# Nanobody design against a Paracoccus Hpt domain

The starting design was a nanobody modelled against the helices of an Hpt domain-containing protein from Paracoccus. Nothing was measured: the structures were predicted, and every outcome was inferred from them.

Target sequence: MIDWDRVAELRSDLGPEEFFPVIELFVDEVEAVALRLSRDDAARLERDLHILKGSAWNLGMRGFGDRCGEAEALAAQGAVDAIDLDALLQHYADSKAAFTRDIGRLMAGELPDHGWRDEG

Starting nanobody: EVQLVESGGGLVQPGGSLRLSCAASGRVLLGMTMGWFRQAPGKGRELVASIEGLGKSTYYPDSVEGRFTISRDNAKRMVYLQMNSLRAEDTAVYYCAASHDDLDLDGDLYWGQGTQVTVSS

Folding the sequences together gives this model.
């Protein structure tokens, strides 16, 4: 669900003072795109899903990003009826909850149960 | 809906400095890769600096390495290009650009209108 190696990389790049403010702003931006998803225009849906895929991967929301990529492929084929937008938004909500719950522990030097610690 | 507005161009002597600014508005996301291209008369556009969204990764071609520095202010949604030790061959229209992917001329890029930089005695 969450790529904690990617989150740790962002933490290192941004530094302790910038990490939370920048991440909070970016999560708000990703959420705004997610909340505007609509089947009304397949090309627009495809573009918004492409944006979400890249943004989710950038944040470390790998599972949600992968689901957006699958939906993007369906939208590119015009198969918008096959895309379950409610399920996709639920996946986003679950990813955000996991991200928010565990990110404070990363800042304190703790890691989630798996992932980041294996960095060589 | 992505809008990019450049400023800071002008006339400068060789060896001088200029700082270009790009104000991003509309649906500009912090995760977008942003950068600067330039186009000299009779030539194509070439990338002169890029900076990835949330990270600190930057890129410069050899022609400007060590003289140009790209930076961004995420809170203000600004991107800057500091140009030092300017040469006559740096004379061009400079364009701010943004993309959800890489800054590849074959891809979907958003462009500003450009700002002229002229390096002449």
């Amino acid at each position: 669900m969450i790529d904690w190696d990617r989150v740790a990389e962002l933490r290192s790049d941004l530094g302790p003072e910038e990490f939370f403010p920048v991440i909070e702003l970016f999560v708000d931006e990703v959420e705004a795109v997610a909340l505007r998803l609509s089947r009304d225009d397949a090309a627009r849906l495809e573009r918004d899903l492409h944006i979400l895929k890249g943004s989710a991967w950038n944040l470390g929301m790998r599972g949600f990003g992968d689901r957006c990529g699958e939906a993007e492929a369906l939208a590119a084929q015009g198969a918008v009826d096959a895309i379950d937008l409610d399920a996709l938004l639920q996946h986003y909500a679950d990813s955000k909850a996991a991200f928010t719950r565990d990110i404070g522990r990363l800042m304190a030097g703790e890691l989630p149960d798996h992932g980041w610690r294996d960095e060589g | 809906e992505v809008q990019l507005v450049e400023s800071g161009g002008g006339l400068v002597q060789p060896g001088g400095s200029l700082r270009l600014s790009c104000a991003a508005s509309g649906r500009v996301l912090l995760g977008m890769t942003m950068g600067w291209f330039r186009q000299a008369p009779g030539k194509g556009r070439e990338l002169v600096a890029s900076i990835e969204g949330l990270g600190k990764s930057t890129y410069y071609p050899d022609s400007v390495e060590g003289r140009f520095t790209i930076s961004r202010d995420n809170a203000k949604r600004m991107v800057y290009l500091q140009m030092n030790s300017l040469r006559a061959e740096d004379t061009a229209v400079y364009y701010c650009a943004a993309s959800h992917d890489d800054l590849d001329l074959d891809g979907d890029l958003y462009w500003g209108q450009g700002t002229q930089v002229t390096v002449s005695s």

Residues are numbered sequentially along each chain, without an antibody numbering scheme. In CDR1, L30 lay against the target's L25, F26 and E29, and its backbone hydrogen-bonded to E29. The binder's L29 and framework R77 also met that glutamate, while its R27 sat near the target's R36 and R44. In CDR2, L54 rested on the target's L10, F26 and N58, and K56 hydrogen-bonded to the backbone of target D13. In CDR3, H100 touched the target's I51, D101 hydrogen-bonded to its H50, and D108 formed a salt bridge with its R47.

All mutations were in the binder. Each mutant was built on, and compared with, the best design up to that point, called the incumbent.

1. R27P/L29D/L54E came out far behind in the prediction and could not be placed reliably on the target. The mutations put one carboxylate beside the target's E29 and another where leucine had covered its L10 and F26. Charge repulsion and the cost of burying a charge may both have contributed.

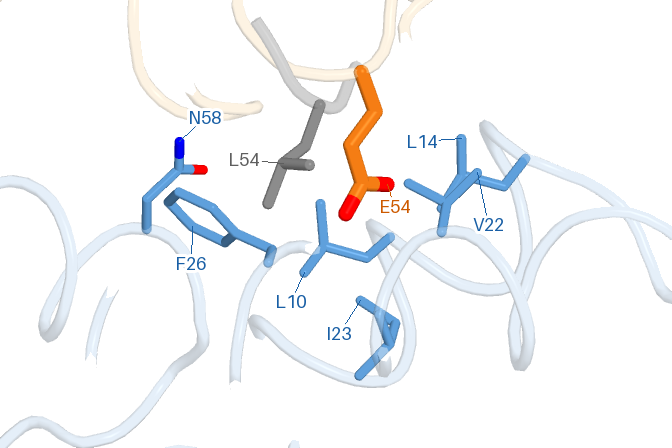
L54E overlaid on the incumbent's pose near target L10, F26 and N58, with the old side chain gray, the new one orange and target residues blue. In every panel, a dashed line is a polar contact in that particular model; only those that persist from model to model count as bonds in the text.

2. The predicted effect of V28A/K56R/D101R/Y110R was negative, and the pose became uncertain. The binder's V28 and Y110 had been marginal contacts, whereas K56 and D101 had hydrogen-bonded to target D13 and H50. Replacing the short, acidic D101 with a long cation was chemically the sharpest change, though its effect was not isolated.

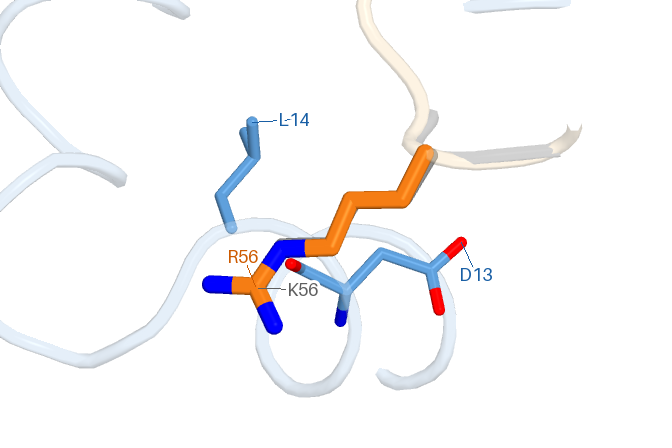
K56R overlaid on the incumbent's pose beside target D13 and L14.

3. V28R/L29F/L105P was predicted to be harmful. Both CDR1 positions had bordered the target's E29, while the binder's L105 had made no lasting contact. Arginine might have paired with that glutamate, but no dependable pose emerged to explain the result.

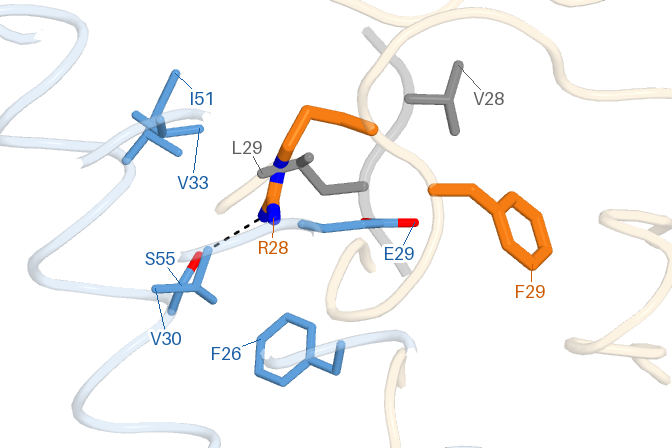
V28R and L29F near target E29, V33 and I51.

4. R27Y/G55N/K56H/D108Y fell far behind in the prediction, with no trustworthy placement. It removed a positive charge near the target's R36 and R44, but also the acid that had paired with its R47, and it altered both CDR2 residues beside target D13. Any of these changes could have mattered.

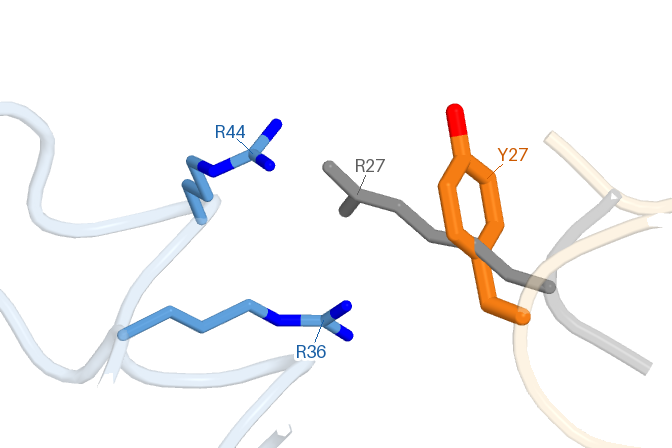
R27Y overlaid on the incumbent's pose near target R36 and R44.

5. Y110L was predicted to be harmless, finishing about level with the incumbent, which was retained. The tyrosine had only grazed the target's R47, and leucine made no persistent contact, suggesting a peripheral position. The binder's R27 also lost its close approach to target R36 and R44, without a net gain.

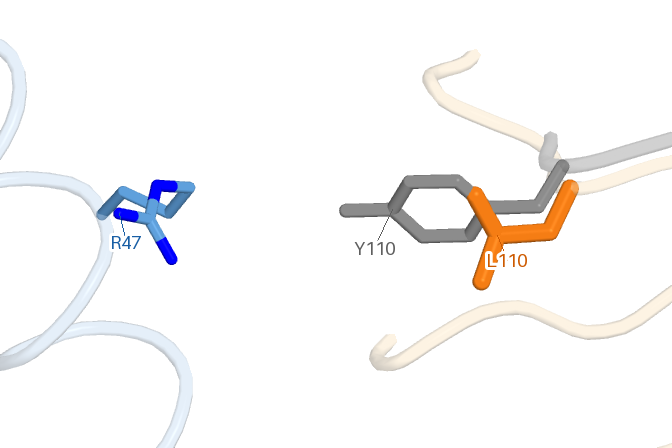
Y110L beside target R47.

6. D101P alone came out behind in the prediction and left the pose unresolved. In CDR3, the aspartate had rested against the target's H50 and hydrogen-bonded to it. Proline has no polar side chain and restricts the backbone, so either the lost bond or a changed loop shape could have been responsible.

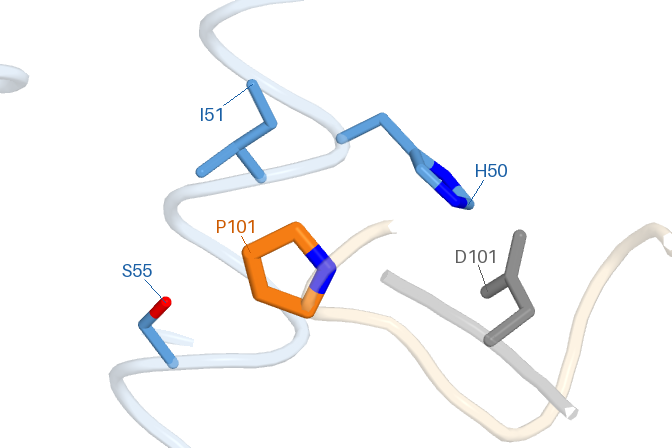
D101P overlaid on the incumbent's pose near target H50, I51 and S55.

7. For R27F/L29F/L30S/D101P, the predicted effect was strongly negative, and no reliable pose was found. The mutant included the proline that had been unfavorable alone. It also replaced the leucine covering target L25 and F26 with a small, polar serine, which probably suited that nonpolar patch poorly.

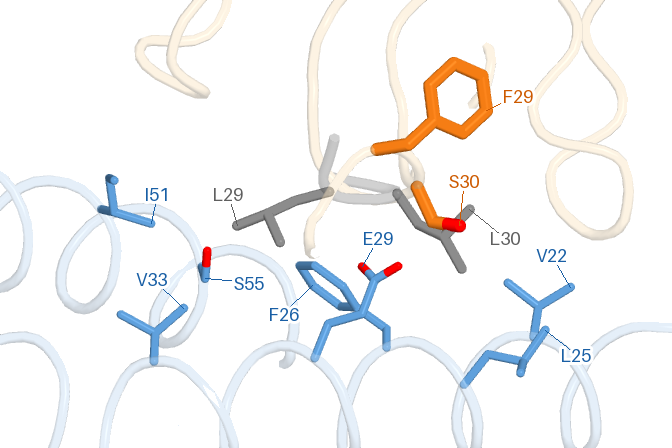
L30S and L29F overlaid on the incumbent's pose near target L25, F26 and E29.

8. L29I/L30F/L54Y/D101N was predicted to be very harmful. Both binder leucines that had touched the target's F26 became aromatic, and the partner of target H50 lost its charge. The rings may have been too bulky, but the placement was too uncertain to tell.

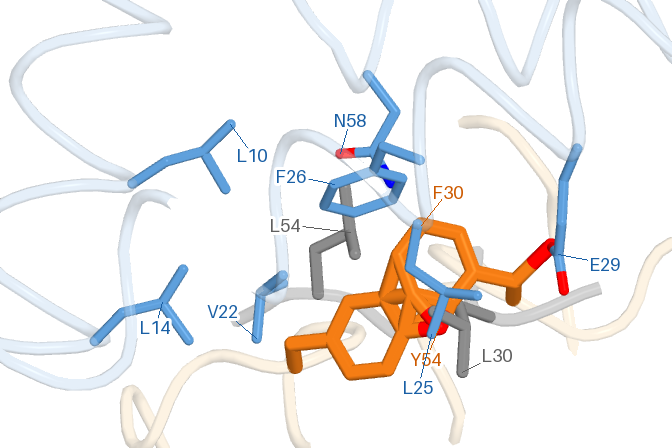
L54Y and L30F near target L10, L25, F26 and N58.

9. The prediction put R27Q/L29F/L54R/Y110V far behind, without a credible pose. Arginine brought a charge to the site where leucine had covered target L10 and F26. Glutamate, tyrosine and arginine at binder position 54 had now all accompanied large losses, hinting at a preference for a compact nonpolar side chain, although none was tested alone.

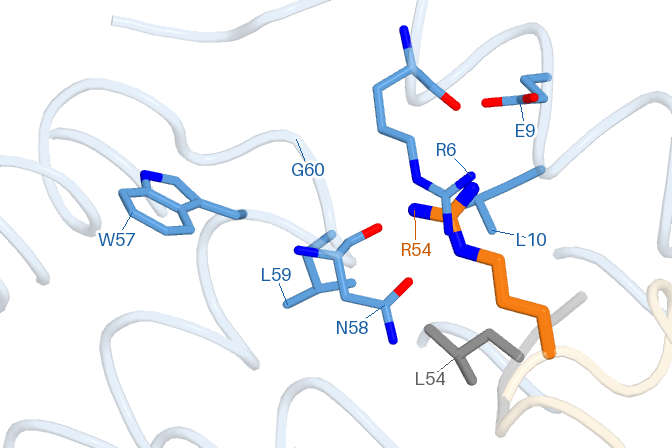
L54R overlaid on the incumbent's pose near target R6, E9, L10 and N58.

10. K56Y/D101L/D108Q/Y110W had a large negative predicted effect, and its position on the target was unclear. It replaced the residues that had made polar contacts with target D13, H50 and R47. The larger, uncharged substitutes may have been unable to preserve those interactions.

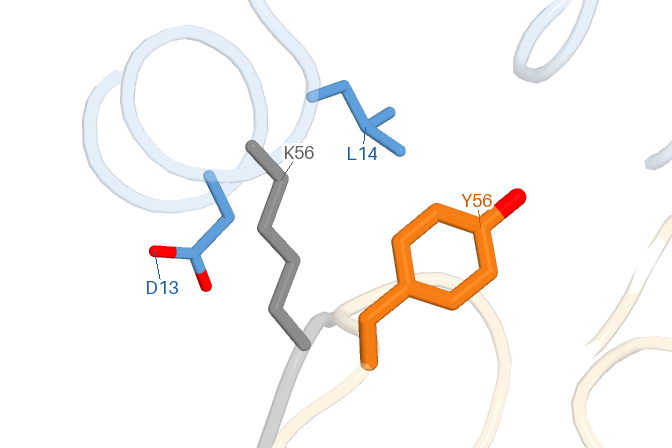
K56Y overlaid on the incumbent's pose beside target D13 and L14.

11. G55R came out ahead in the prediction and became the incumbent. This CDR2 glycine had only brushed the target's D13, whereas arginine reached its E9 and formed a salt bridge. Pairing with this acidic stretch of helix apparently outweighed the nearby positive charge of target R6.

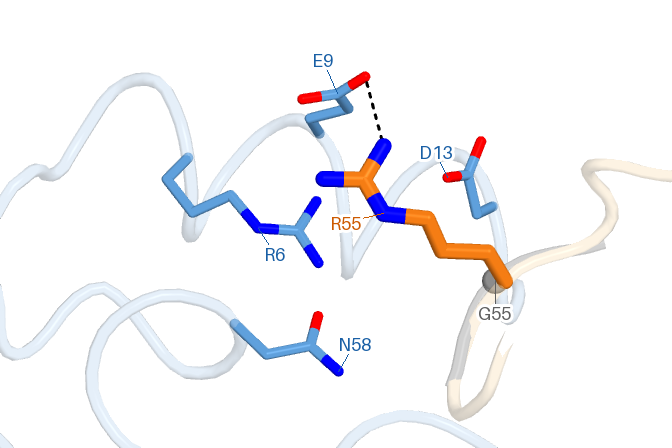
G55R among target R6, E9, D13 and N58.

12. V28L/L29F/L30I/G53I was predicted to be very helpful and took over as the incumbent. The binder's L28 lay against target E29 and I51, where valine had only skimmed E29. Its I30 still covered target L25 and F26, and the backbones of F29, I30 and G31 all hydrogen-bonded to target E29. Binder I53 made no lasting contact. The pose shifted, bringing the binder's K56 and R72 to target E18, while its R77 left target E29 and its N74 left target V22. A closer CDR1 fit plausibly explained the gain, but no single mutation could be credited.

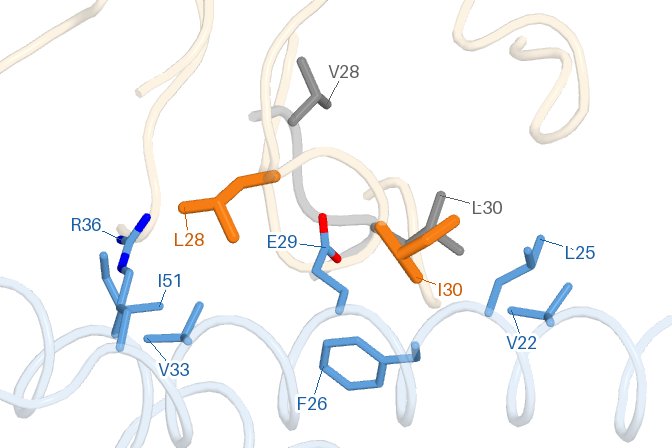
L30I and V28L against target L25, F26, E29 and I51.

13. The predicted effect of L109V was negative. Neither side chain at this CDR3 position made a sustained contact with the target, although the binder's K56 no longer rested against target E18. The contacts did not readily explain the outcome.

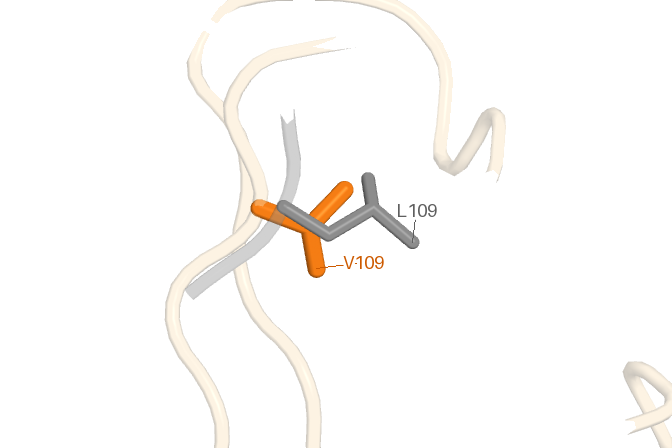
L109V, with no target residue near enough to be drawn.

14. L28R came out far behind in the prediction. Arginine formed a salt bridge with target E29 and a hydrogen bond to target S55, but gave up leucine's contact with I51. The binder's R77 returned to target E29, while its R55 lost a salt bridge to target D13 and its K56 and R72 lost contacts with target E18. The new polar bonds apparently could not make up for the lost nonpolar fit and the disruption elsewhere.

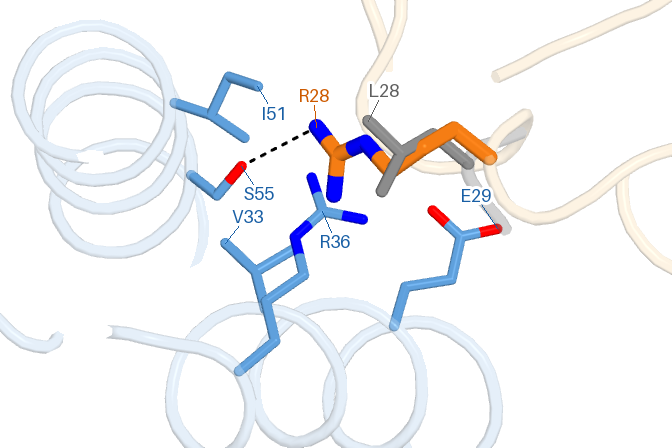
L28R near target E29, I51 and S55.

15. R27L/K56A/L105P was predicted to be helpful and replaced the incumbent. Leucine removed a positive charge beside the target's R36 and settled against its A32, V33 and R36. Alanine gave up the salt bridge to target E18, position 105 stayed clear of the target, and the binder's R55 gained contact with target L10. Exchanging repulsion for nonpolar contact was a plausible cause, though it was not tested separately.

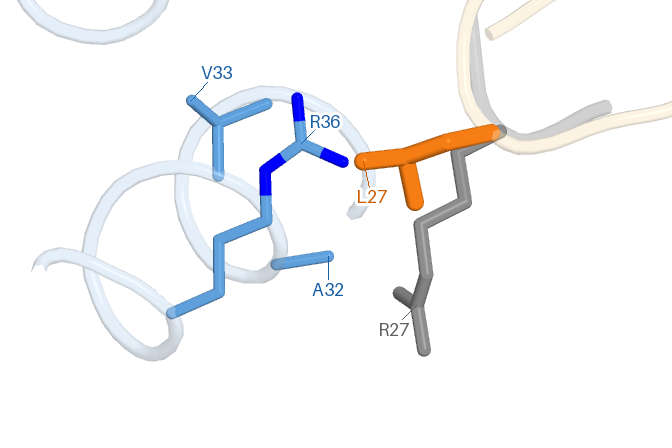
R27L against target A32, V33 and R36.

16. L27Y/F29Y/D101Q/Y110Q was predicted to be strongly harmful. The binder's Y27 kept contact with target V33 and R36 but not A32, and Y29 kept its backbone bond to target E29. Its Q101 only grazed target H50, losing the hydrogen bond, and Q110 stayed off the target. Elsewhere, binder G31 lost its bond to target E29, R77 regained a salt bridge there, and R55 left target L10. The decline may have reflected loosening across all the loops.

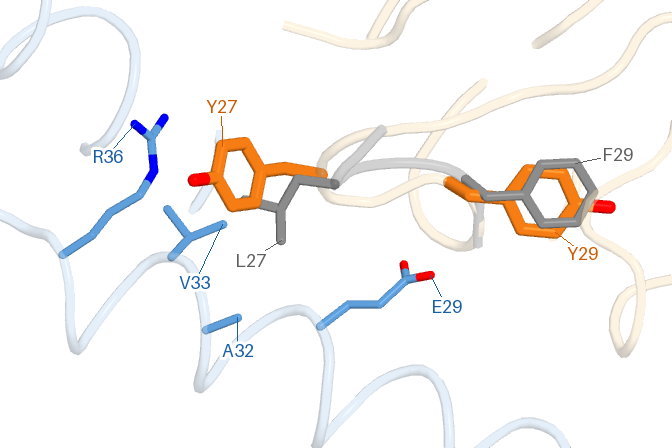
L27Y and F29Y near target E29, A32, V33 and R36.

The best design was mutant 15, carrying R27L/V28L/L29F/L30I/G53I/G55R/K56A/L105P. It came out far ahead of the start in the prediction, with a confidently modelled interface.

Final nanobody: EVQLVESGGGLVQPGGSLRLSCAASGLLFIGMTMGWFRQAPGKGRELVASIEILRASTYYPDSVEGRFTISRDNAKRMVYLQMNSLRAEDTAVYYCAASHDDLDPDGDLYWGQGTQVTVSS

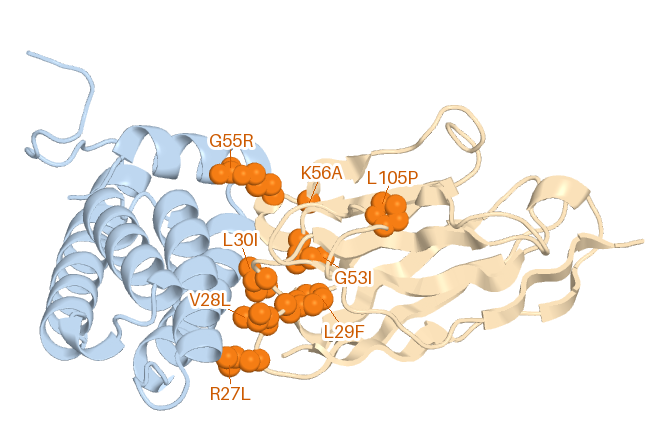
The final complex, with the target pale blue, the binder pale orange and the side chains that differ from the start shown as orange spheres.

For this target, the predictions favored a nonpolar CDR1 with aliphatic side chains: L27 against target A32, V33 and R36, L28 against target I51, and I30 over target L25 and F26. The backbone of binder residues 29 to 31 bonded to target E29. In CDR2, they favored keeping L54 against target L10 and F26, with arginine at 55 reaching the target's acidic E9 or D13. In CDR3, they favored keeping D101 bonded to target H50, beside H100, which touched target I51 and bonded to target S55. Framework E1 and R72 added salt bridges to target R36 and E18, respectively.

The clearest changes to avoid were L28R, D101P and L109V, each predicted to be harmful alone. Combined mutants also argued, less directly, against other replacements of D101 and against charged or aromatic residues at binder position 54.